The binder covers a surface of mostly loops, bordered by a helix bearing phenylalanines and lysine. That surface belongs to the target, a ToxN/AbiQ family toxin of a type III toxin-antitoxin system from Peptostreptococcaceae.

Target: MSKSTKEIKLIFLSSEFYSDYPKRNYSEILIKHDRPYIMFKVTIDDIDFAIPFRSNIPHKNAFFTDEKNKCGIDYSKSIVIKKPIYINISEQPTIRANEFKIFKSKDYIIKNEFKKYLKEYKKAAKKQDVKRNKDFCQFSSLQYFHSDIGL

Starting minibinder, 92 residues: GFKDLTPKEQKALQKKNRKKLKKVLKKEIKKADNGVGFTKKQLKEFKAYALKYFNKLVDQLDEEGGPSTLPEQIEHVKFRTDNLLALWLHSQ

Predicted structure:
Amino acid sequence: MSKSTKEIKLIFLSSEFYSDYPKRNYSEILIKHDRPYIMFKVTIDDIDFAIPFRSNIPHKNAFFTDEKNKCGIDYSKSIVIKKPIYINISEQPTIRANEFKIFKSKDYIIKNEFKKYLKEYKKAAKKQDVKRNKDFCQFSSLQYFHSDIGL
Amino acid sequence: GFKDLTPKEQKALQKKNRKKLKKVLKKEIKKADNGVGFTKKQLKEFKAYALKYFNKLVDQLDEEGGPSTLPEQIEHVKFRTDNLLALWLHSQ
Repeated sequence: MSKSTKEIKLIFLSSEFYSDYPKRNYSEILIKHDRPYIMFKVTIDDIDFAIPFRSNIPHKNAFFTDEKNKCGIDYSKSIVIKKPIYINISEQPTIRANEFKIFKSKDYIIKNEFKKYLKEYKKAAKKQDVKRNKDFCQFSSLQYFHSDIGL
Repeated sequence: GFKDLTPKEQKALQKKNRKKLKKVLKKEIKKADNGVGFTKKQLKEFKAYALKYFNKLVDQLDEEGGPSTLPEQIEHVKFRTDNLLALWLHSQ
């Protein structure tokens, strides 16, 4: 049972990550030009995931911090951090005080919700002959990381 | 509350709180040293790294104003210092 915010770390992904995962080949991986997404780094079964904090989330697979603007941690846009160089060590993300207030003490809940999302993704990926499952996988950035998550 | 203070009173309170938050940072750095066992060079480097980002965080908190209480700001400094430790260790 975790009692610490140390379960989840805030990172930026490096320029090397985005160079290796260009939008043209990885359309479901979020990228924007004005500033990088703040990523919540979560480790599950010795696999490091990064989960973006974004606005205008159009679905339920997220931990919401602001319901009005649909801001939150979007599980469907998670990536696998395959190389240490993909973590940006030169810059630190800063979370606004109101956002920190909401997710402090919630890292265990966020980790468990993401575990559930990952389990549901794997289940759908194994039965993609069903259209709903194929669509679920195609909407998820995890489609690019099957070998990393044991598929 | 904070919004009921004059701008001069607000600035004085923020200055007082920054001093308290810096003491929190120093305790968190000592805690990190106890857990990691920094060399003398590593401790100097981590102190400088942590202080840089501490100032950025507190400047942000002061700019945001009123919604954060001092206990909440203390929790935020502790979280950010732990986060910085993890990233700094990753860079070593």

All structures and effects here come from comparing computed models of the interface, not from measurement. Each design is made from, and compared with, the parent, the best sequence so far. Residues belong to the binder unless marked as the target's.

## Design 1

What does Leu87Arg do in helix 3?

Prediction: It is predicted to diminish binding greatly. Leu87 rests against target Gln92, whereas the arginine variant cannot be placed reliably on the target. A long, charged side chain probably suits this spot poorly.

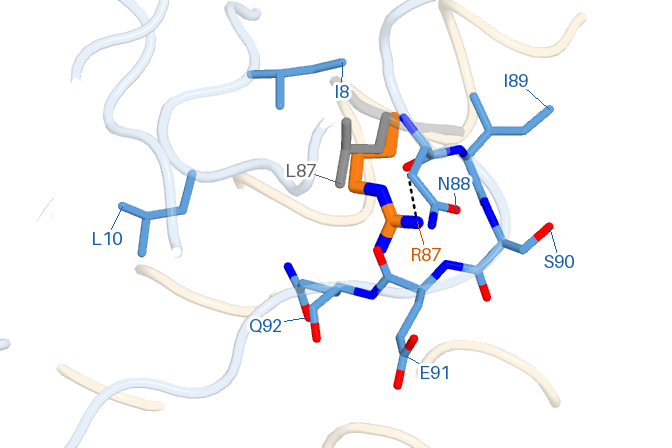
Leu87Arg, with the old side chain gray, the new one orange, and target residues including Ile8, Ile89 and Gln92 blue. Only one of the repeated predictions is pictured each time, with dashes for its possible hydrogen bonds; only those that persist from model to model count as bonds in the text.

## Design 2

How does the loop substitution Pro67Glu fare?

Prediction: It is computed to be favorable and is carried forward. Pro67 only grazes target Lys101, while Glu67 hydrogen-bonds to it through the binder's backbone. Release from proline's rigid ring may matter more than the added charge.

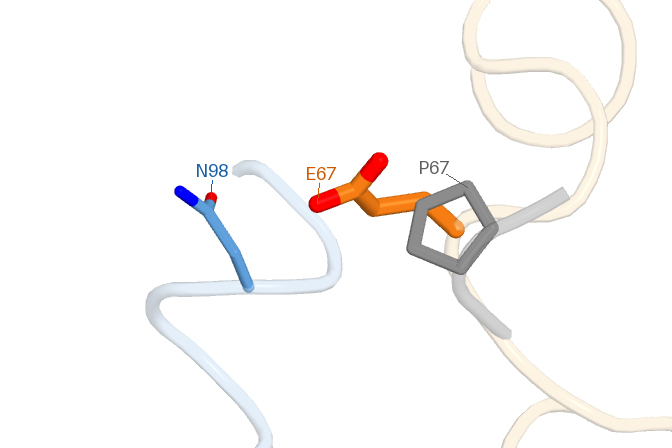
Pro67Glu beside target Asn98.

## Design 3

What follows from Leu84Lys/Ala86Glu/Leu87Tyr in helix 3?

Prediction: Binding is predicted to diminish sharply. Lys84 adds a hydrogen bond to target Gln92, position 86 shifts from target Lys9 to Glu7, and Tyr87 reaches target Ile8, Leu10 and Ile89. However, Tyr53 and Arg80 lose their bonds to the target backbone, suggesting that the larger side chains displace their neighbors.

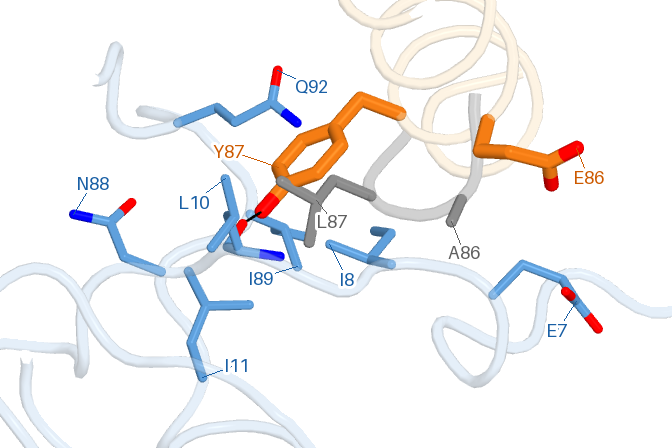
Leu87Tyr/Ala86Glu among target Glu7, Ile8, Leu10, Ile89 and Gln92.

## Design 4

How does Gly35Tyr/Ser68Glu/Phe79Leu compare with the parent?

Prediction: It is computed to be strongly unfavorable. Leu79 keeps target Phe100 and Phe103 but misses target Leu10, which the ring reaches. Glu67 and Glu72 also lose contacts with target Lys101. Tyr35 bonding to target Thr5 and Glu68 resting on target Ala97 apparently cannot compensate.

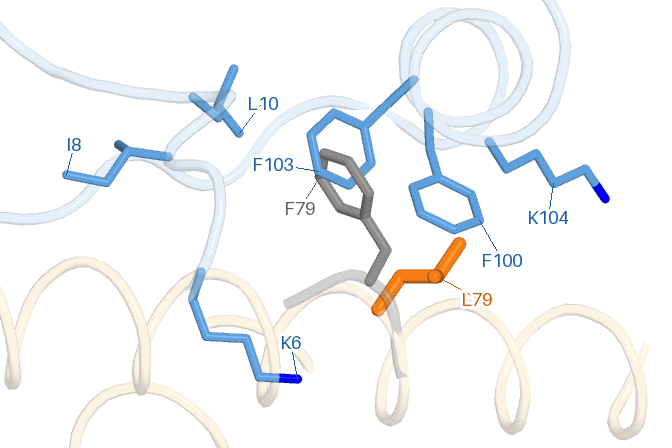
Phe79Leu with target Leu10, Phe100, Phe103 and Lys104.

## Design 5

What is the effect of Asn34Lys/Gln60Lys/His76Gln?

Prediction: The set is predicted to diminish binding greatly. In helix 2, Gln60 hydrogen-bonds to target Thr94 and the backbone of target Ile95, while Lys60 merely leans on the threonine. Gln76 keeps target Phe100 but loses Ile95, and Lys34 makes no lasting contact. A looser hold on this target loop is the likely cost.

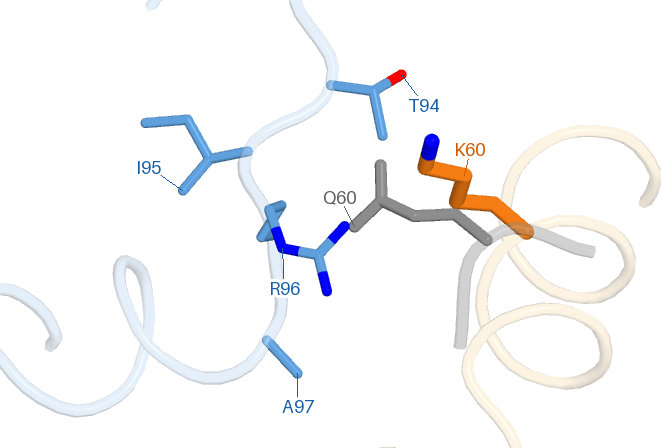
Gln60Lys facing target Thr94 through Ala97.

## Design 6

What if Asn34Lys/Gln60Tyr/Leu61Phe is made instead?

Prediction: This is computed to be unfavorable. Tyr60 exchanges glutamine's bonds for contacts with target Arg96 and Ala97, bonding to the alanine's backbone as Glu64 lets go of it. Neither Lys34 nor Phe61 engages the target steadily.

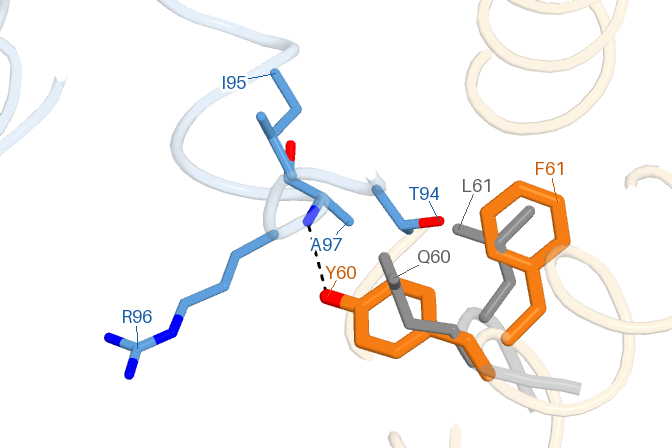
Gln60Tyr/Leu61Phe near target Thr94 through Ala97.

## Design 7

Does Asn83Asp matter in helix 3?

Prediction: Alone, it is predicted to diminish binding severely. Asn83 lies against target Leu10 and hydrogen-bonds to its backbone. Asp83 loses both contacts and forms a salt bridge with target Lys6. Unlike an amide, a carboxylate cannot donate a hydrogen bond, which plausibly explains the loss.

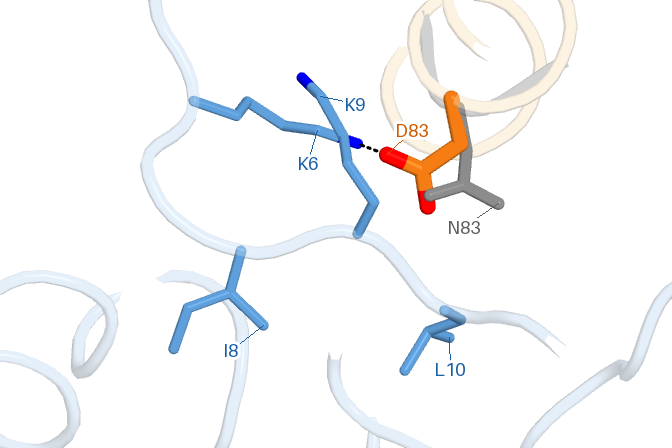
Asn83Asp with target Lys6, Lys9 and Leu10.

## Design 8

What happens with Glu75Leu/Asp82Leu/Ala86Gln?

Prediction: The combination is computed to be highly unfavorable. The salt bridges from Glu75 to target Lys104 and from Asp82 to target Lys9 vanish. The binder settles differently, with Leu75 on target Phe53, Leu82 on target Thr94 through Arg96, and Gln86 unengaged. The acids may help orient helix 3 in this parent.

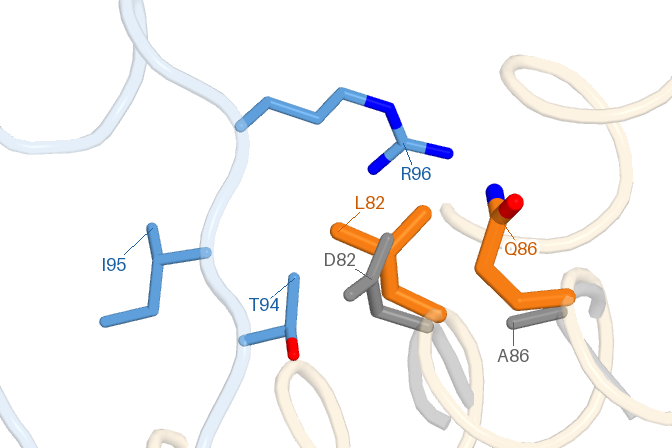
Asp82Leu/Ala86Gln by target Thr94, Ile95 and Arg96, with the old binder laid onto the new pose.

## Design 9

Where does Gly35Glu/Tyr49Arg/Arg80Gln rank?

Prediction: It is predicted to boost binding and becomes the parent. Glu35 and Asp82 both gain salt bridges to target Lys6. Position 49 leaves target Gln92 to bond with the backbone of target Ile89, and position 80 trades a bond to target Pro93 for bonds to target Gln92 and Thr94. No single substitution can be credited.

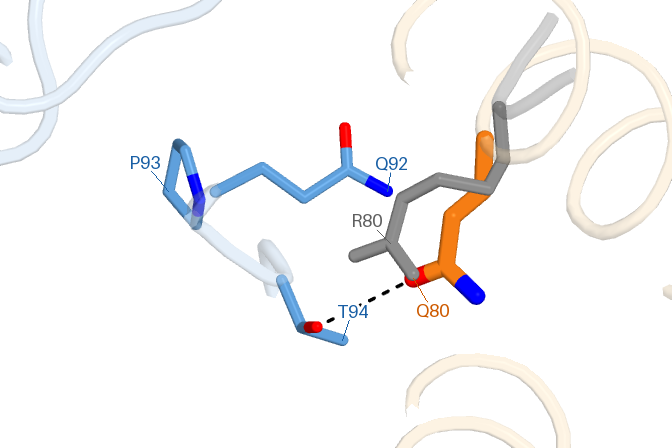
Arg80Gln alongside target Gln92, Pro93 and Thr94.

## Design 10

What does Leu84Thr/Leu85Gln/His90Leu change?

Prediction: It is computed to be neutral, so the parent stays. Thr84 hydrogen-bonds to target Gln92, and Gln85 keeps the contact with target Lys6. Leu90 retains target Ile87 but loses Ile8 and Pro84, so gains and losses may cancel.

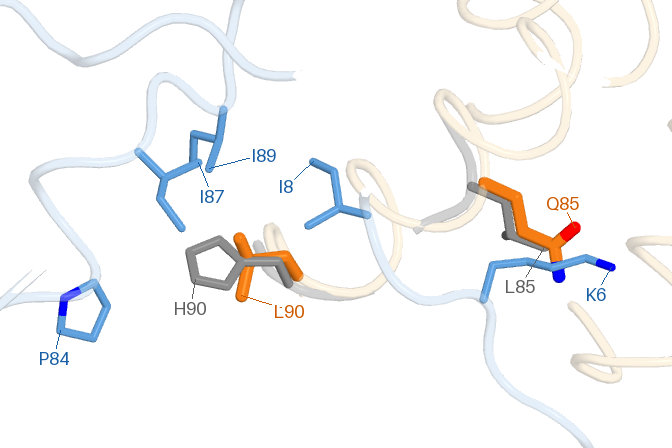
His90Leu/Leu85Gln with target Lys6, Ile8, Pro84 and Ile87.

## Design 11

How does the interface respond to Arg49Tyr/Tyr53Gly/Leu84Ser?

Prediction: Together they are predicted to boost binding, and all three are kept. Gly53 all but abandons target Gln92, yet Tyr49 now lies against that residue, Ser84 hydrogen-bonds to it, and Lys56 bonds to its backbone. Tyr49 also preserves the bond to target Ile89. Removing bulk may let these partners close in.

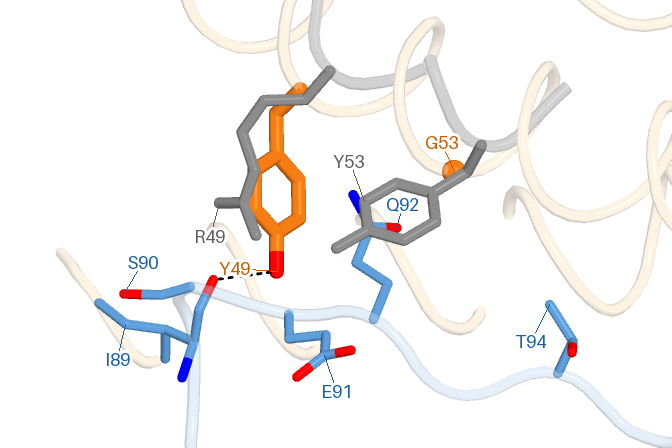
Arg49Tyr/Tyr53Gly around target Ile89, Glu91 and Gln92.

## Design 12

What comes of Glu64Val/Phe79Leu/Leu87Lys?

Prediction: The result is computed to be very unfavorable. In the parent, Glu64 bonds to the backbone of target Ala97, Phe79 fills a hydrophobic patch, and Leu87 touches target Ile8. The variant has no trustworthy placement, so its contacts cannot be read, though positions 79 and 87 both feature in earlier losses.

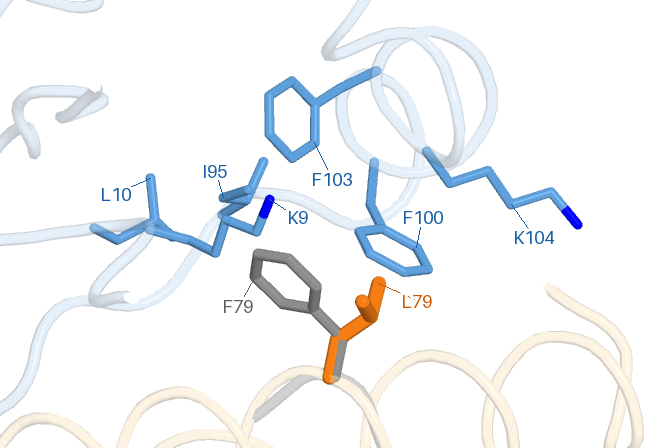
Phe79Leu laid onto the earlier design's pose, with target Leu10, Ile95, Phe100 and Phe103.

## Design 13

What is expected of Ala12Lys/Glu35Lys/Ala86Ser?

Prediction: Binding is predicted to stay about level, and the parent stands. Position 12 is off the interface, and position 35 now only brushes the target with either charge. Position 86 moves from target Ile8 to Lys9.

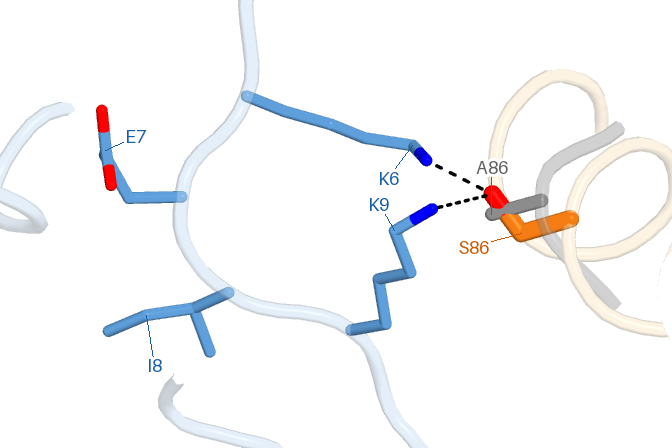
Ala86Ser next to target Lys6 through Lys9.

## Design 14

How does Tyr49Val/Asn83Phe/Ser84Tyr perform?

Prediction: It is predicted to diminish binding steeply. Phe83 spreads over target Ile8, Lys9, Leu10 and Phe103 but cannot make asparagine's bonds to the target backbone. Positions 49 and 84 also lose their hydrogen bonds to target Gln92. Added packing seems a poor replacement for these polar links.

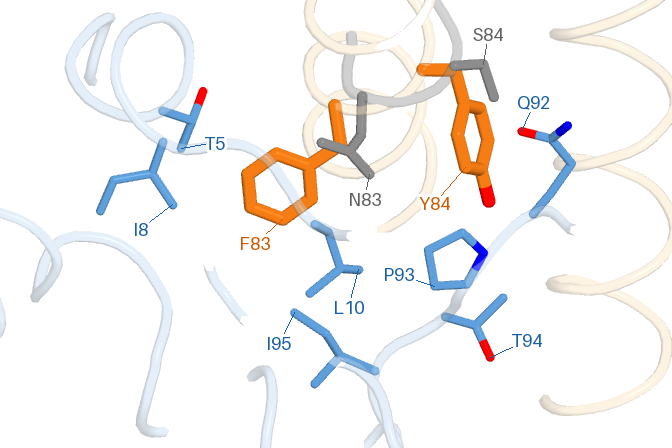
Asn83Phe/Ser84Tyr amid target Ile8, Leu10 and Gln92.

## Design 15

Does Gly1Ser/Lys22Leu/Gly37Lys shift the ranking?

Prediction: The effect is computed to be negligible, and none is kept. These positions make no lasting target contact before or after substitution.

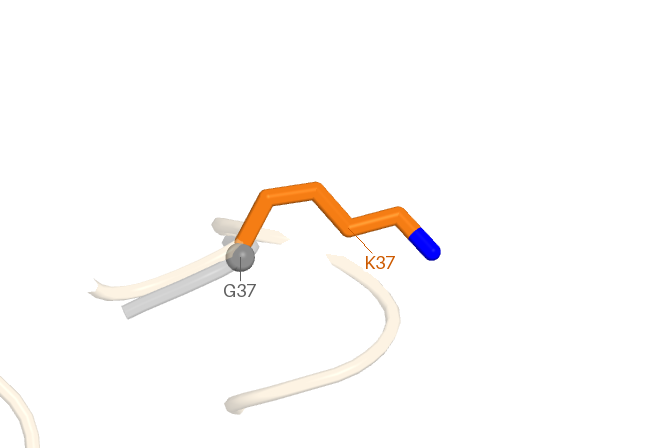
Gly37Lys, with no target residue close enough to draw.

## Design 16

What results from Tyr49Thr/Gln60Trp/Glu75Tyr?

Prediction: Binding is predicted to diminish. Thr49 falls out of contact, and Trp60 lies on target Thr94 and Arg96 without glutamine's hydrogen bonds. Tyr75 gains target Phe100 and Ser105 but forfeits the salt bridge to target Lys104. The lost polar contacts probably outweigh the new ones.

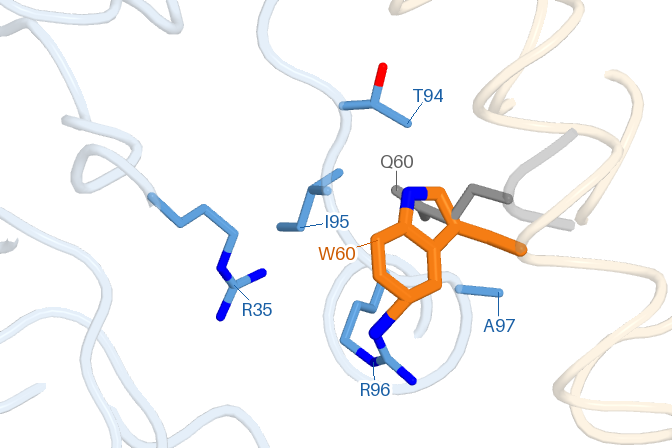
Gln60Trp with target Thr94, Ile95 and Arg96.

## Design 17

How does Val36Gln/Gly37Lys/Asp82Glu turn out?

Prediction: It is predicted to leave binding much the same, so the parent remains. Gln36 gains a peripheral hydrogen bond to target Ser4, Lys37 stays clear, and Glu82 only skims target Lys6.

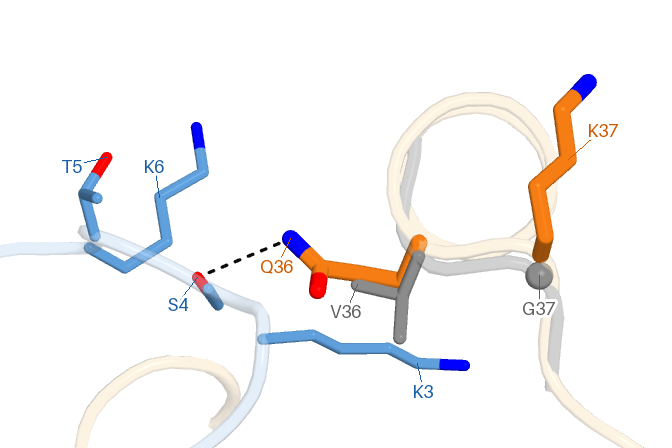
Val36Gln/Gly37Lys near target Lys3 through Lys6.

## Design 18

What does Phe79Ile/Ser84Pro/Leu89Glu do to helix 3?

Prediction: It is computed to be unfavorable. Of the ring's partners, Ile79 keeps only target Phe100. Pro84 loses the hydrogen bond to target Gln92 and may strain the helix. New bonds from Glu89 to target Ser4 do not appear to make up the difference.

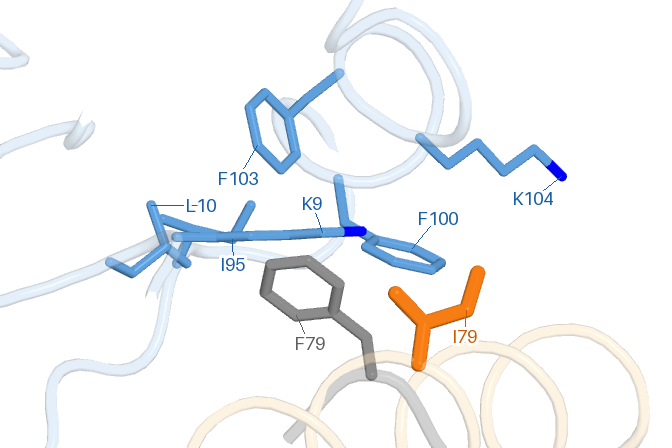
Phe79Ile facing target Leu10, Ile95, Phe100 and Phe103.

## What the target wants

Design 11 is the best overall, with a confidently modelled interface and far better predicted binding than the start. It carries Gly35Glu/Tyr53Gly/Pro67Glu/Arg80Gln/Leu84Ser, with position 49 back at tyrosine.

Final sequence: GFKDLTPKEQKALQKKNRKKLKKVLKKEIKKADNEVGFTKKQLKEFKAYALKGFNKLVDQLDEEGGESTLPEQIEHVKFQTDNSLALWLHSQ

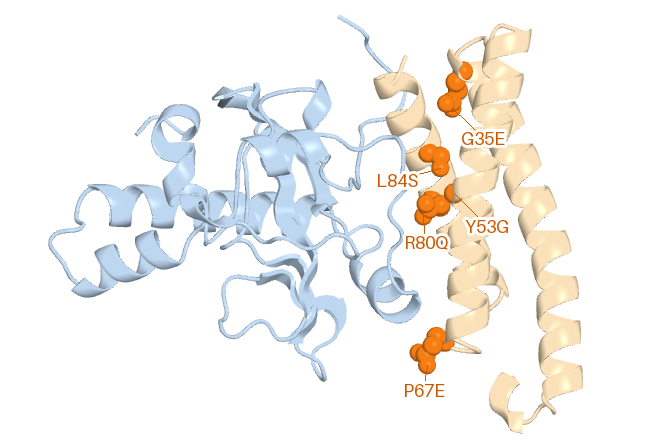
The whole final complex, target pale blue and binder pale orange, with side chains that differ from the start as orange spheres.

On helix 3, the predictions favor an aromatic Phe79 spanning target Leu10, Ile95, Phe100 and Phe103, an Asn83 amide bonded to the backbone of target Lys9 and Leu10, and a medium-sized hydrophobic Leu87 against target Ile8. Single substitutions support positions 83 and 87, while the case for Phe79 rests on combinations.

Along target Gln92 through Ala97, they favor hydrogen-bonding partners: Tyr49, Lys56, Gln60, Glu64, His76, Gln80 and a small Ser84, accompanied by little bulk at position 53. These preferences also come from grouped substitutions or contacts alone. Near target Lys101 and Lys104, the best model has salt bridges from Glu72 and Glu75, and glutamate is favored over proline at position 67.

The predictions argue against shrinking Phe79, replacing the amides at 60 and 83 with charged or aromatic groups, and putting a basic or bulky residue at 87. Extra contacts near the target's N-terminal Ser4 and Thr5 bring no evident benefit.